The starting design was a helical minibinder of 94 residues, set against the acyl carrier protein of Anaerosolibacter carboniphilus.

Target sequence: MLRNTTIKEMIQKSFDSLYESGMIENKIIATDDTVLIGPGSELDSVAFVTLFVDIEDRLRVETNEEIYLVLNEIHDFNPKENYLTVSVLIAFIENLLDGMR

Starting binder sequence: QPFNLIFLLLSQLVVRFVRRQFGGNKELYKEALEVLEVYFGEFEAQPLTDKEYVEAFKELIEYVMEEFGVDDEEELEEIVEAMEELFEEEEENQ

Co-folded model of the target and the binder:
Amino acid sequence: MLRNTTIKEMIQKSFDSLYESGMIENKIIATDDTVLIGPGSELDSVAFVTLFVDIEDRLRVETNEEIYLVLNEIHDFNPKENYLTVSVLIAFIENLLDGMR
Amino acid sequence: QPFNLIFLLLSQLVVRFVRRQFGGNKELYKEALEVLEVYFGEFEAQPLTDKEYVEAFKELIEYVMEEFGVDDEEELEEIVEAMEELFEEEEENQ
């Protein structure tokens, strides 16, 4: 089972991969407050979606399960806010992985 | 500014396809993502309806397959069906 710290490190690796592929011009540090969608985000739509797909691949490697980060489900998980942060994504992933046990 | 859900869901399908097809070749993957970046920007700049988004993304997939030499009609049909299912689900939620 992945820990919160390990999930954040995975997200950081995905940000680094985006930088290496040219999807973002500057390296982004994955902190709890880093905005993925909404005001304050440094990601355009293709970068955001590419980030999610890269995370899906990393999750598949670590768990040996097909895992999809479905935006409808993430939005329903945090319905109060019109933006999405790294901390919310981590909590969603933790919840998803707990459901697989 | 609220995000457009159908646009993002369709974008996920296309990027997953590109990652699956080209993720093993860094240069080809980067080229494919650059194409997507151009078209996603054009789609976001226009006030498209959900149906227009579905048609635009179908054309984008066909273009990417032709431009990058992907000849897999079965996968094309599966992606198109997934796009149609997303559209039908969004209509029901109106």

Every structure and binding outcome here was predicted by computation, not measured.

The binder's first helix lay along a largely hydrophobic patch, with Leu8, Ser11, Gln12 and Val15 covering target Phe48, Val49, Val53 and Leu71. Farther along, binder Arg16 and Arg19 formed salt bridges with the target's acidic Asp54, Glu56 and Asp57. From the second helix, binder Leu33 met target Met23 and Thr50, while binder Glu37 and Phe40 rested on target Val46.

## Variant 1: position 3

Swapping phenylalanine 3 to valine was predicted to be neutral for binding. In the binder's opening loop, phenylalanine had leaned on target Ile37, whereas the shorter valine found no stable partner. That contact was apparently dispensable, and the starting design remained the running best.

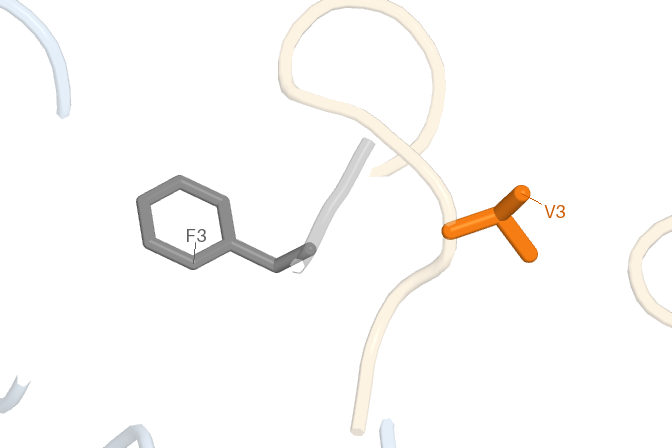
Phenylalanine 3 to valine, with the old side chain gray and the new one orange; target residues, blue in close-ups, are too distant to appear here. In every panel, a dashed line is a polar contact in that particular model; the text counts only contacts that most of the models share.

## Variant 2: position 16

In the model, the arginine 16 to valine variant seemed to bind far less strongly than the running best. Valine still touched target Val53 but lost Tyr68 and the salt bridge to Glu56, suggesting that this first-helix site needed reach and positive charge.

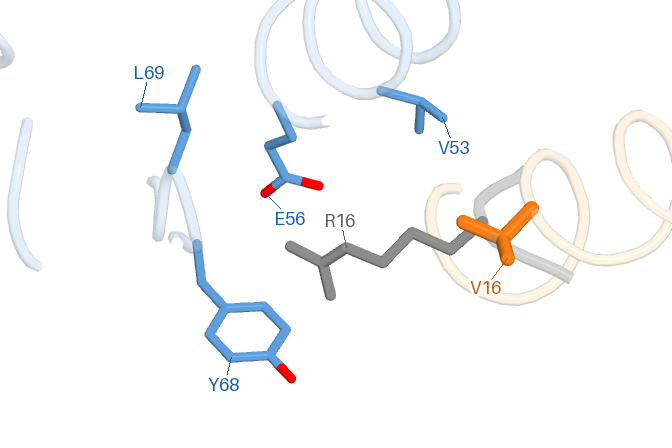
Arginine 16 to valine, beside target Val53, Glu56, Tyr68 and Leu69.

## Variant 3: position 7

With phenylalanine 7 swapped to lysine, predicted binding went down. The ring had rested against target Ser45, while lysine made no lasting contact. A flexible, charged chain may have been a poor replacement for this hydrophobic surface on the first helix.

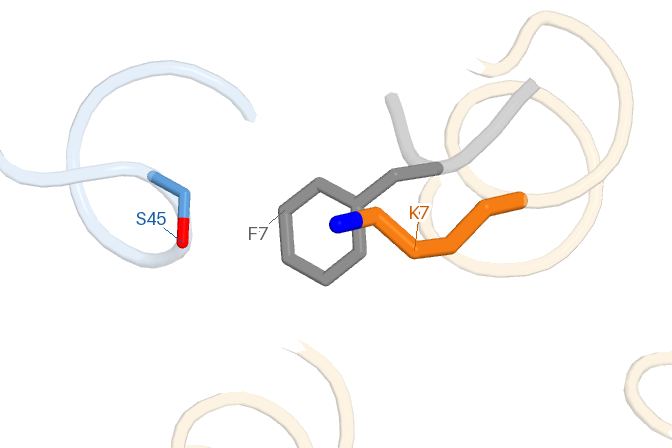
Phenylalanine 7 to lysine, beside target Ser45.

## Variant 4: positions 7, 11, 12 and 37

Phenylalanine 7 to arginine, serine 11 to asparagine, glutamine 12 to asparagine and glutamate 37 to aspartate together gave a far worse prediction than the running best. The original residues had touched target Ser45, Val46, Val49 and Leu71. The variant could not be placed reliably, so its contacts were unknown and no single swap could be blamed.

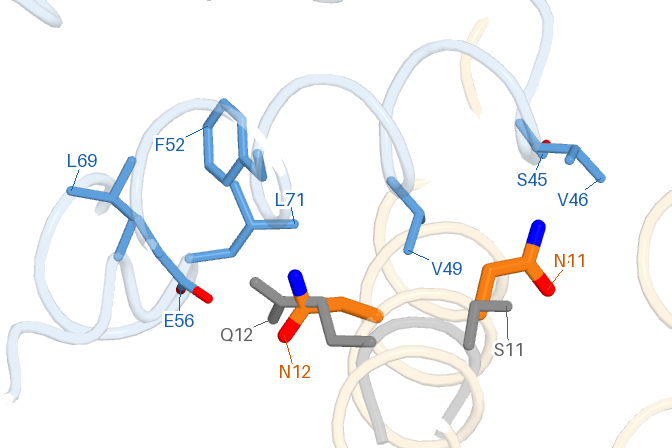
Glutamine 12 and serine 11 to asparagine, near target Ser45, Val49, Leu69 and Leu71.

## Variant 5: positions 16, 33, 36 and 40

Arginine 16 to histidine, leucines 33 and 36 to phenylalanine, and phenylalanine 40 to histidine probably impaired binding, according to the model. Binder His16 made a hydrogen bond to target Glu56 in place of the salt bridge and lost target Tyr68. On the second helix, Phe33 traded target Thr50 for Val46, Phe36 stayed peripheral, and His40 added target Ser45. The missing charge pair was one plausible cause.

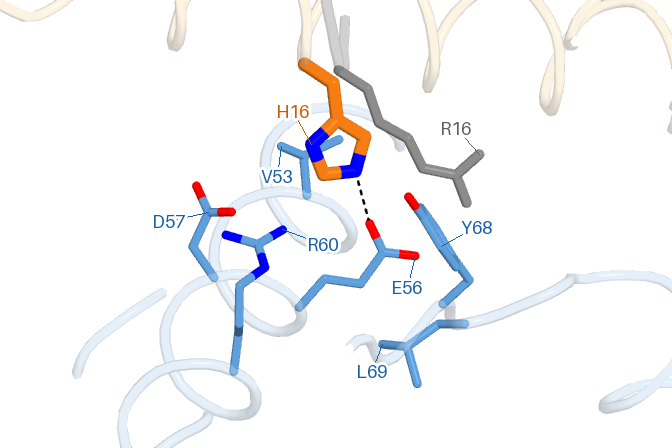
Arginine 16 to histidine, near target Val53, Glu56 and Tyr68.

## Variant 6: positions 3, 12, 19 and 90

Phenylalanine 3 to histidine, glutamine 12 to histidine, arginine 19 to lysine and glutamate 90 to aspartate were together neutral for predicted binding. Binder His12 exchanged a hydrogen bond to the backbone of target Leu69 for one to Glu56. Binder Lys19 kept the salt bridge to target Asp54 but not Asp57, and binder His3 and Asp90 had no stable partners. Gains and losses may have balanced.

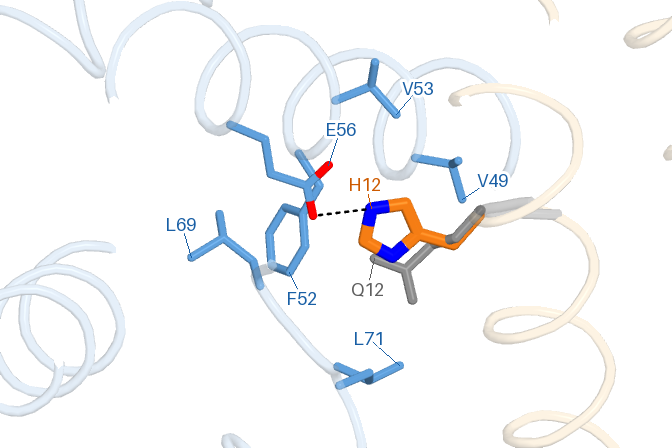
Glutamine 12 to histidine, near target Val49, Phe52, Glu56 and Leu69.

## Variant 7: positions 9, 12, 36 and 40

The variant with leucine 9 to phenylalanine, glutamine 12 to phenylalanine, leucine 36 to glutamine and phenylalanine 40 to tryptophan seemed, as modelled, to bind far less strongly than the running best. Binder Phe12 and Trp40 spread over more of the hydrophobic patch, but the hydrogen bond to target Leu69 vanished, and binder Val15 and Leu33 left target Thr50. The bulky rings may have disturbed how both helices sat.

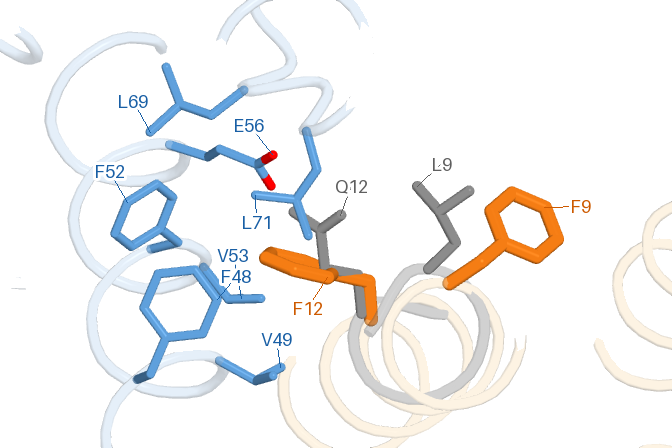
Glutamine 12 and leucine 9 to phenylalanine, near target Phe48, Val49, Phe52 and Leu71.

## Variant 8: positions 11, 12, 29 and 90

When serine 11 to isoleucine, glutamine 12 to glutamate, tyrosine 29 to phenylalanine and glutamate 90 to proline were applied, computed binding fell. Binder Ile11 gained target Ser45 and Val46, but binder Glu12 lost target Leu71 and the hydrogen bond to Leu69. Glutamate lacks glutamine's hydrogen-bond donor and may also have been repelled by target Glu56. The other two positions lost only glancing contacts.

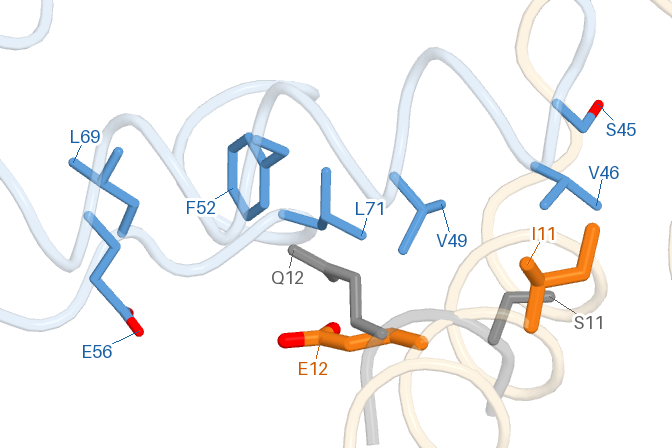
Glutamine 12 to glutamate and serine 11 to isoleucine, near target Val46, Val49, Glu56 and Leu69.

## Variant 9: positions 15, 29, 33 and 40

Against the running best, valine 15 to leucine, tyrosine 29 to valine, leucine 33 to tryptophan and phenylalanine 40 to tyrosine came out far worse in the prediction. Binder Val15 and Leu33 had both met target Thr50, so larger residues might have crowded that spot. No dependable arrangement emerged to check this idea.

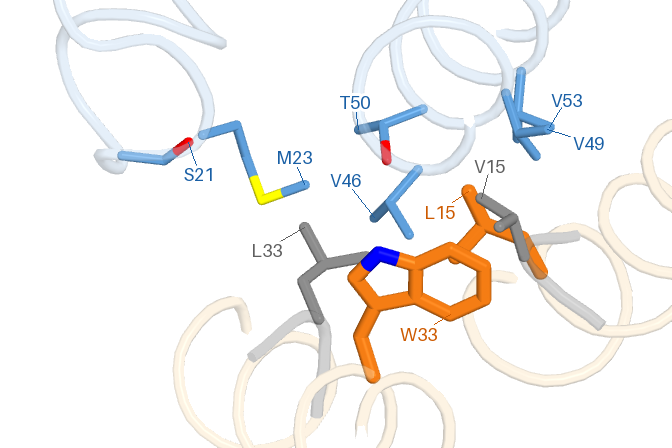
Leucine 33 to tryptophan and valine 15 to leucine, near target Met23, Val49, Thr50 and Val53.

## Variant 10: position 16

Arginine 16 to tyrosine probably impaired binding, and the predicted loss was large. Tyrosine preserved the packing against target Val53 and Tyr68 and added a hydrogen bond to target Arg60. These apparently could not replace the salt bridge to target Glu56, although contacts elsewhere also slipped.

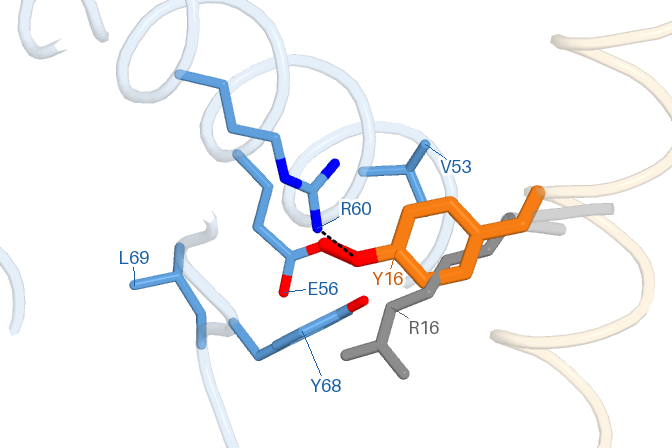
Arginine 16 to tyrosine, near target Val53, Glu56, Arg60 and Tyr68.

## Variant 11: position 16

Arginine 16 to histidine, on its own, was strongly unfavorable for predicted binding. Of arginine's target partners, the mostly uncharged histidine retained only Val53. It lacked even the hydrogen bond to target Glu56 seen in variant 5, where the decline had been milder. Again, the salt bridge appeared to matter.

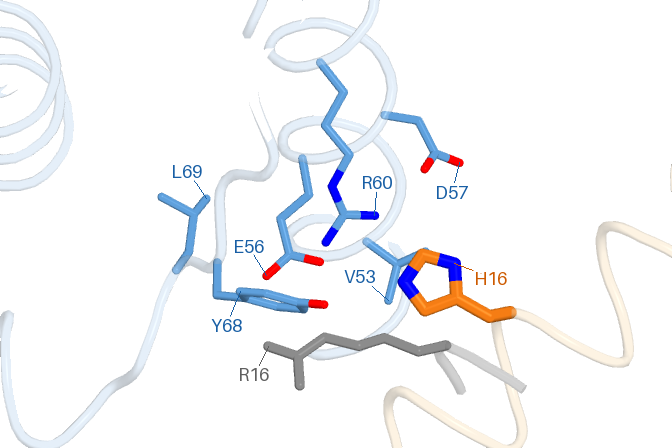
Arginine 16 to histidine, beside target Val53, Glu56, Asp57 and Tyr68.

## Variant 12: position 3

The phenylalanine 3 to tyrosine variant appeared in the model to bind more strongly than the running best. The ring stayed on target Ile37 and also met His75, forming a hydrogen bond, while binder Leu5 and Leu9 settled against target Leu71. The added hydroxyl likely helped anchor the loop. This became the running best, and Tyr3 was carried forward.

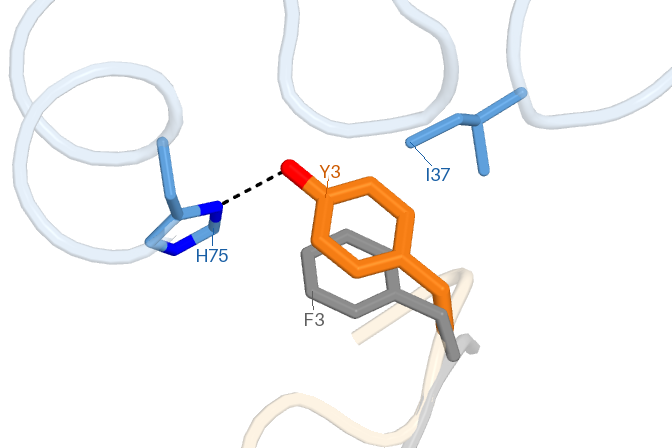
Phenylalanine 3 to tyrosine, beside target Ile37 and His75.

## Variant 13: position 75

With the binder's glutamate 75 swapped to alanine, expected binding stayed flat. Neither side chain engaged the target from this site on the fourth helix, and the swap was not kept.

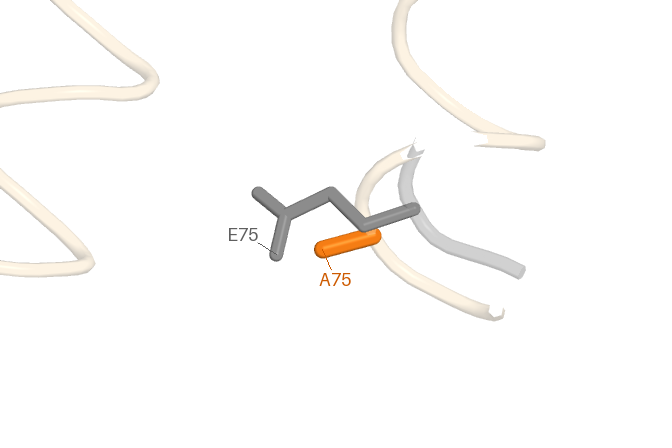
Binder glutamate 75 to alanine, with no target residue near enough to draw.

## Variant 14: positions 1, 5, 19 and 37

For glutamine 1 to methionine, leucine 5 to methionine, arginine 19 to histidine and glutamate 37 to tryptophan, the prediction was far worse than for the running best. Binder Arg19 had paired with target Asp54 and Asp57, so removing its charge was a possible cause. The variant's placement was too uncertain for contacts to settle the matter.

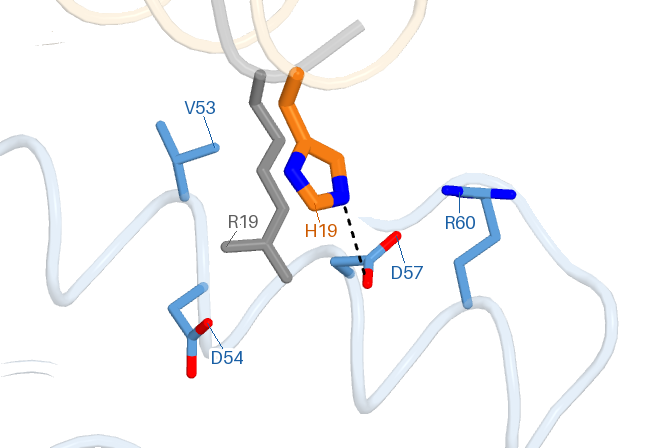
Arginine 19 to histidine, near target Val53, Asp54, Asp57 and Arg60.

## Variant 15: position 19

Arginine 19 to lysine probably made no difference to modelled binding. Lysine maintained the salt bridges to target Asp54 and Asp57 and still lay against Val53, suggesting that either long, positive side chain would serve. The running best kept arginine.

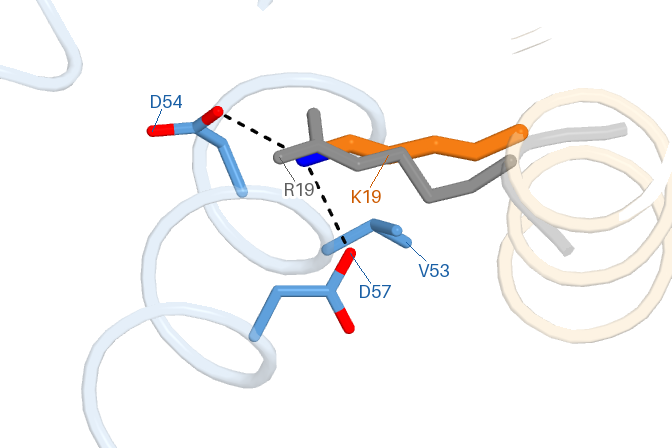
Arginine 19 to lysine, beside target Val53, Asp54 and Asp57.

## Variant 16: position 9

Leucine 9 to glutamine was predicted to be favorable for binding. This first-helix residue kept its contact with target Leu71 but stopped packing against Asn72, while binder Leu8 gained target Ser45. Those shifts did not clearly explain the gain, though a polar amide may have suited the interface edge. Gln9 joined Tyr3 in the running best.

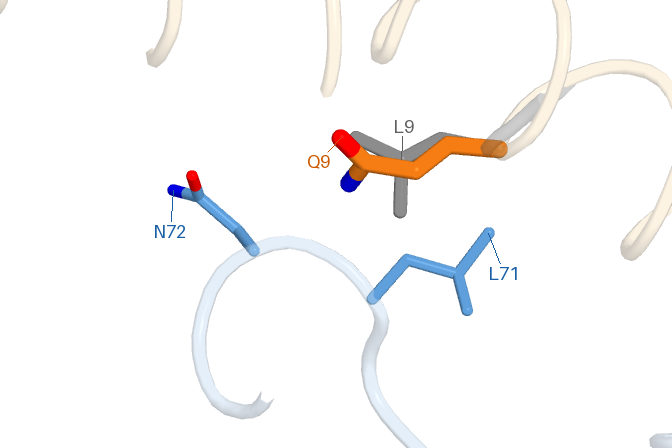
Leucine 9 to glutamine, beside target Leu71 and Asn72.

## Variant 17: positions 5, 11, 40 and 51

The variant with leucine 5 to isoleucine, serine 11 to alanine, phenylalanine 40 to isoleucine and lysine 51 to glutamate seemed, by prediction, to bind more strongly than the running best. Binder Ile5 kept target His75 but lost Leu71. Binder Ala11 and Ile40 retained target Val49 and Val46 respectively, and binder Glu51 lay outside the interface. Nearby, binder Leu8 gained target Val49, while binder Phe7 left target Ser45, so that contact was apparently not essential. Alanine suits both a helix and a hydrophobic neighbor, but no swap could be credited alone. All four were kept.

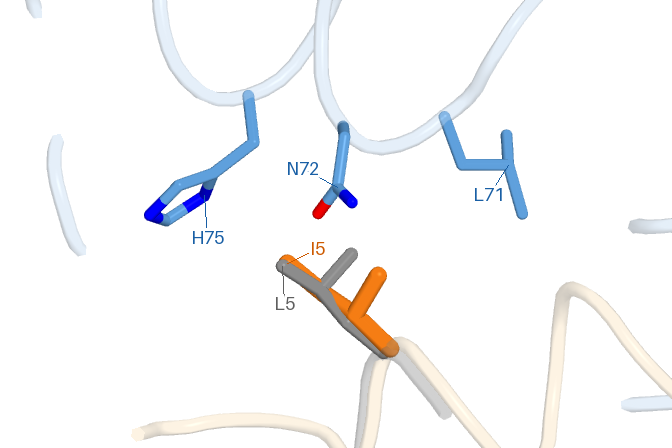
Leucine 5 to isoleucine, near target Leu71, Asn72 and His75.

## What this target wants from a binder

Variant 17 was the best design overall, with a confidently modelled interface and far better predicted binding than the start. It carried Tyr3, Ile5, Gln9, Ala11, Ile40 and Glu51.

Final binder sequence: QPYNIIFLQLAQLVVRFVRRQFGGNKELYKEALEVLEVYIGEFEAQPLTDEEYVEAFKELIEYVMEEFGVDDEEELEEIVEAMEELFEEEEENQ

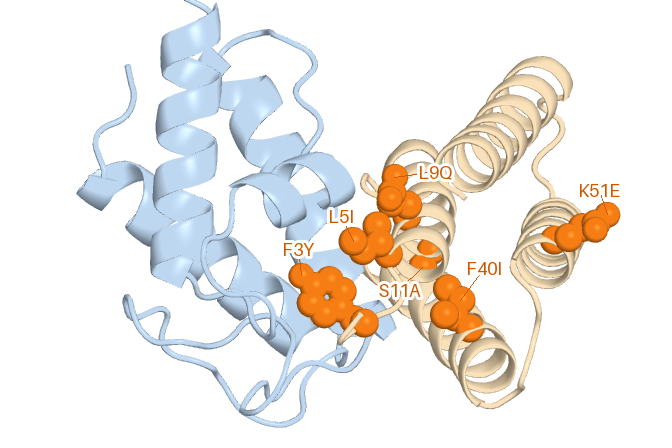
The final complex, with the target pale blue, the binder pale orange and side chains that differ from the start as orange spheres.

The predictions favored a first helix with modestly sized hydrophobic residues, Leu8, Ala11 and Val15, around target Val49, supported by binder Leu33 and Ile40 on target Met23, Thr50 and Val46. Beside this patch they favored long, positive side chains: arginine at binder position 16 for target Glu56, and arginine or lysine at 19 for target Asp54 and Asp57.

They also favored side chains able to donate hydrogen bonds at binder positions 3, 9 and 12. In the final model, binder Gln12 bonded to target Glu56 and the Leu69 backbone, and binder Gln9 to target Asn72. Binder Tyr3 still rested on target Ile37, although its bond to His75 did not persist.

The clearest thing to avoid was replacing binder Arg16 with an uncharged residue, and lysine at position 7 was also disfavored. Combinations that put bulkier residues on both helices, or asparagine, glutamate or phenylalanine at position 12, fared poorly in the predictions too, though those swaps were never tested singly.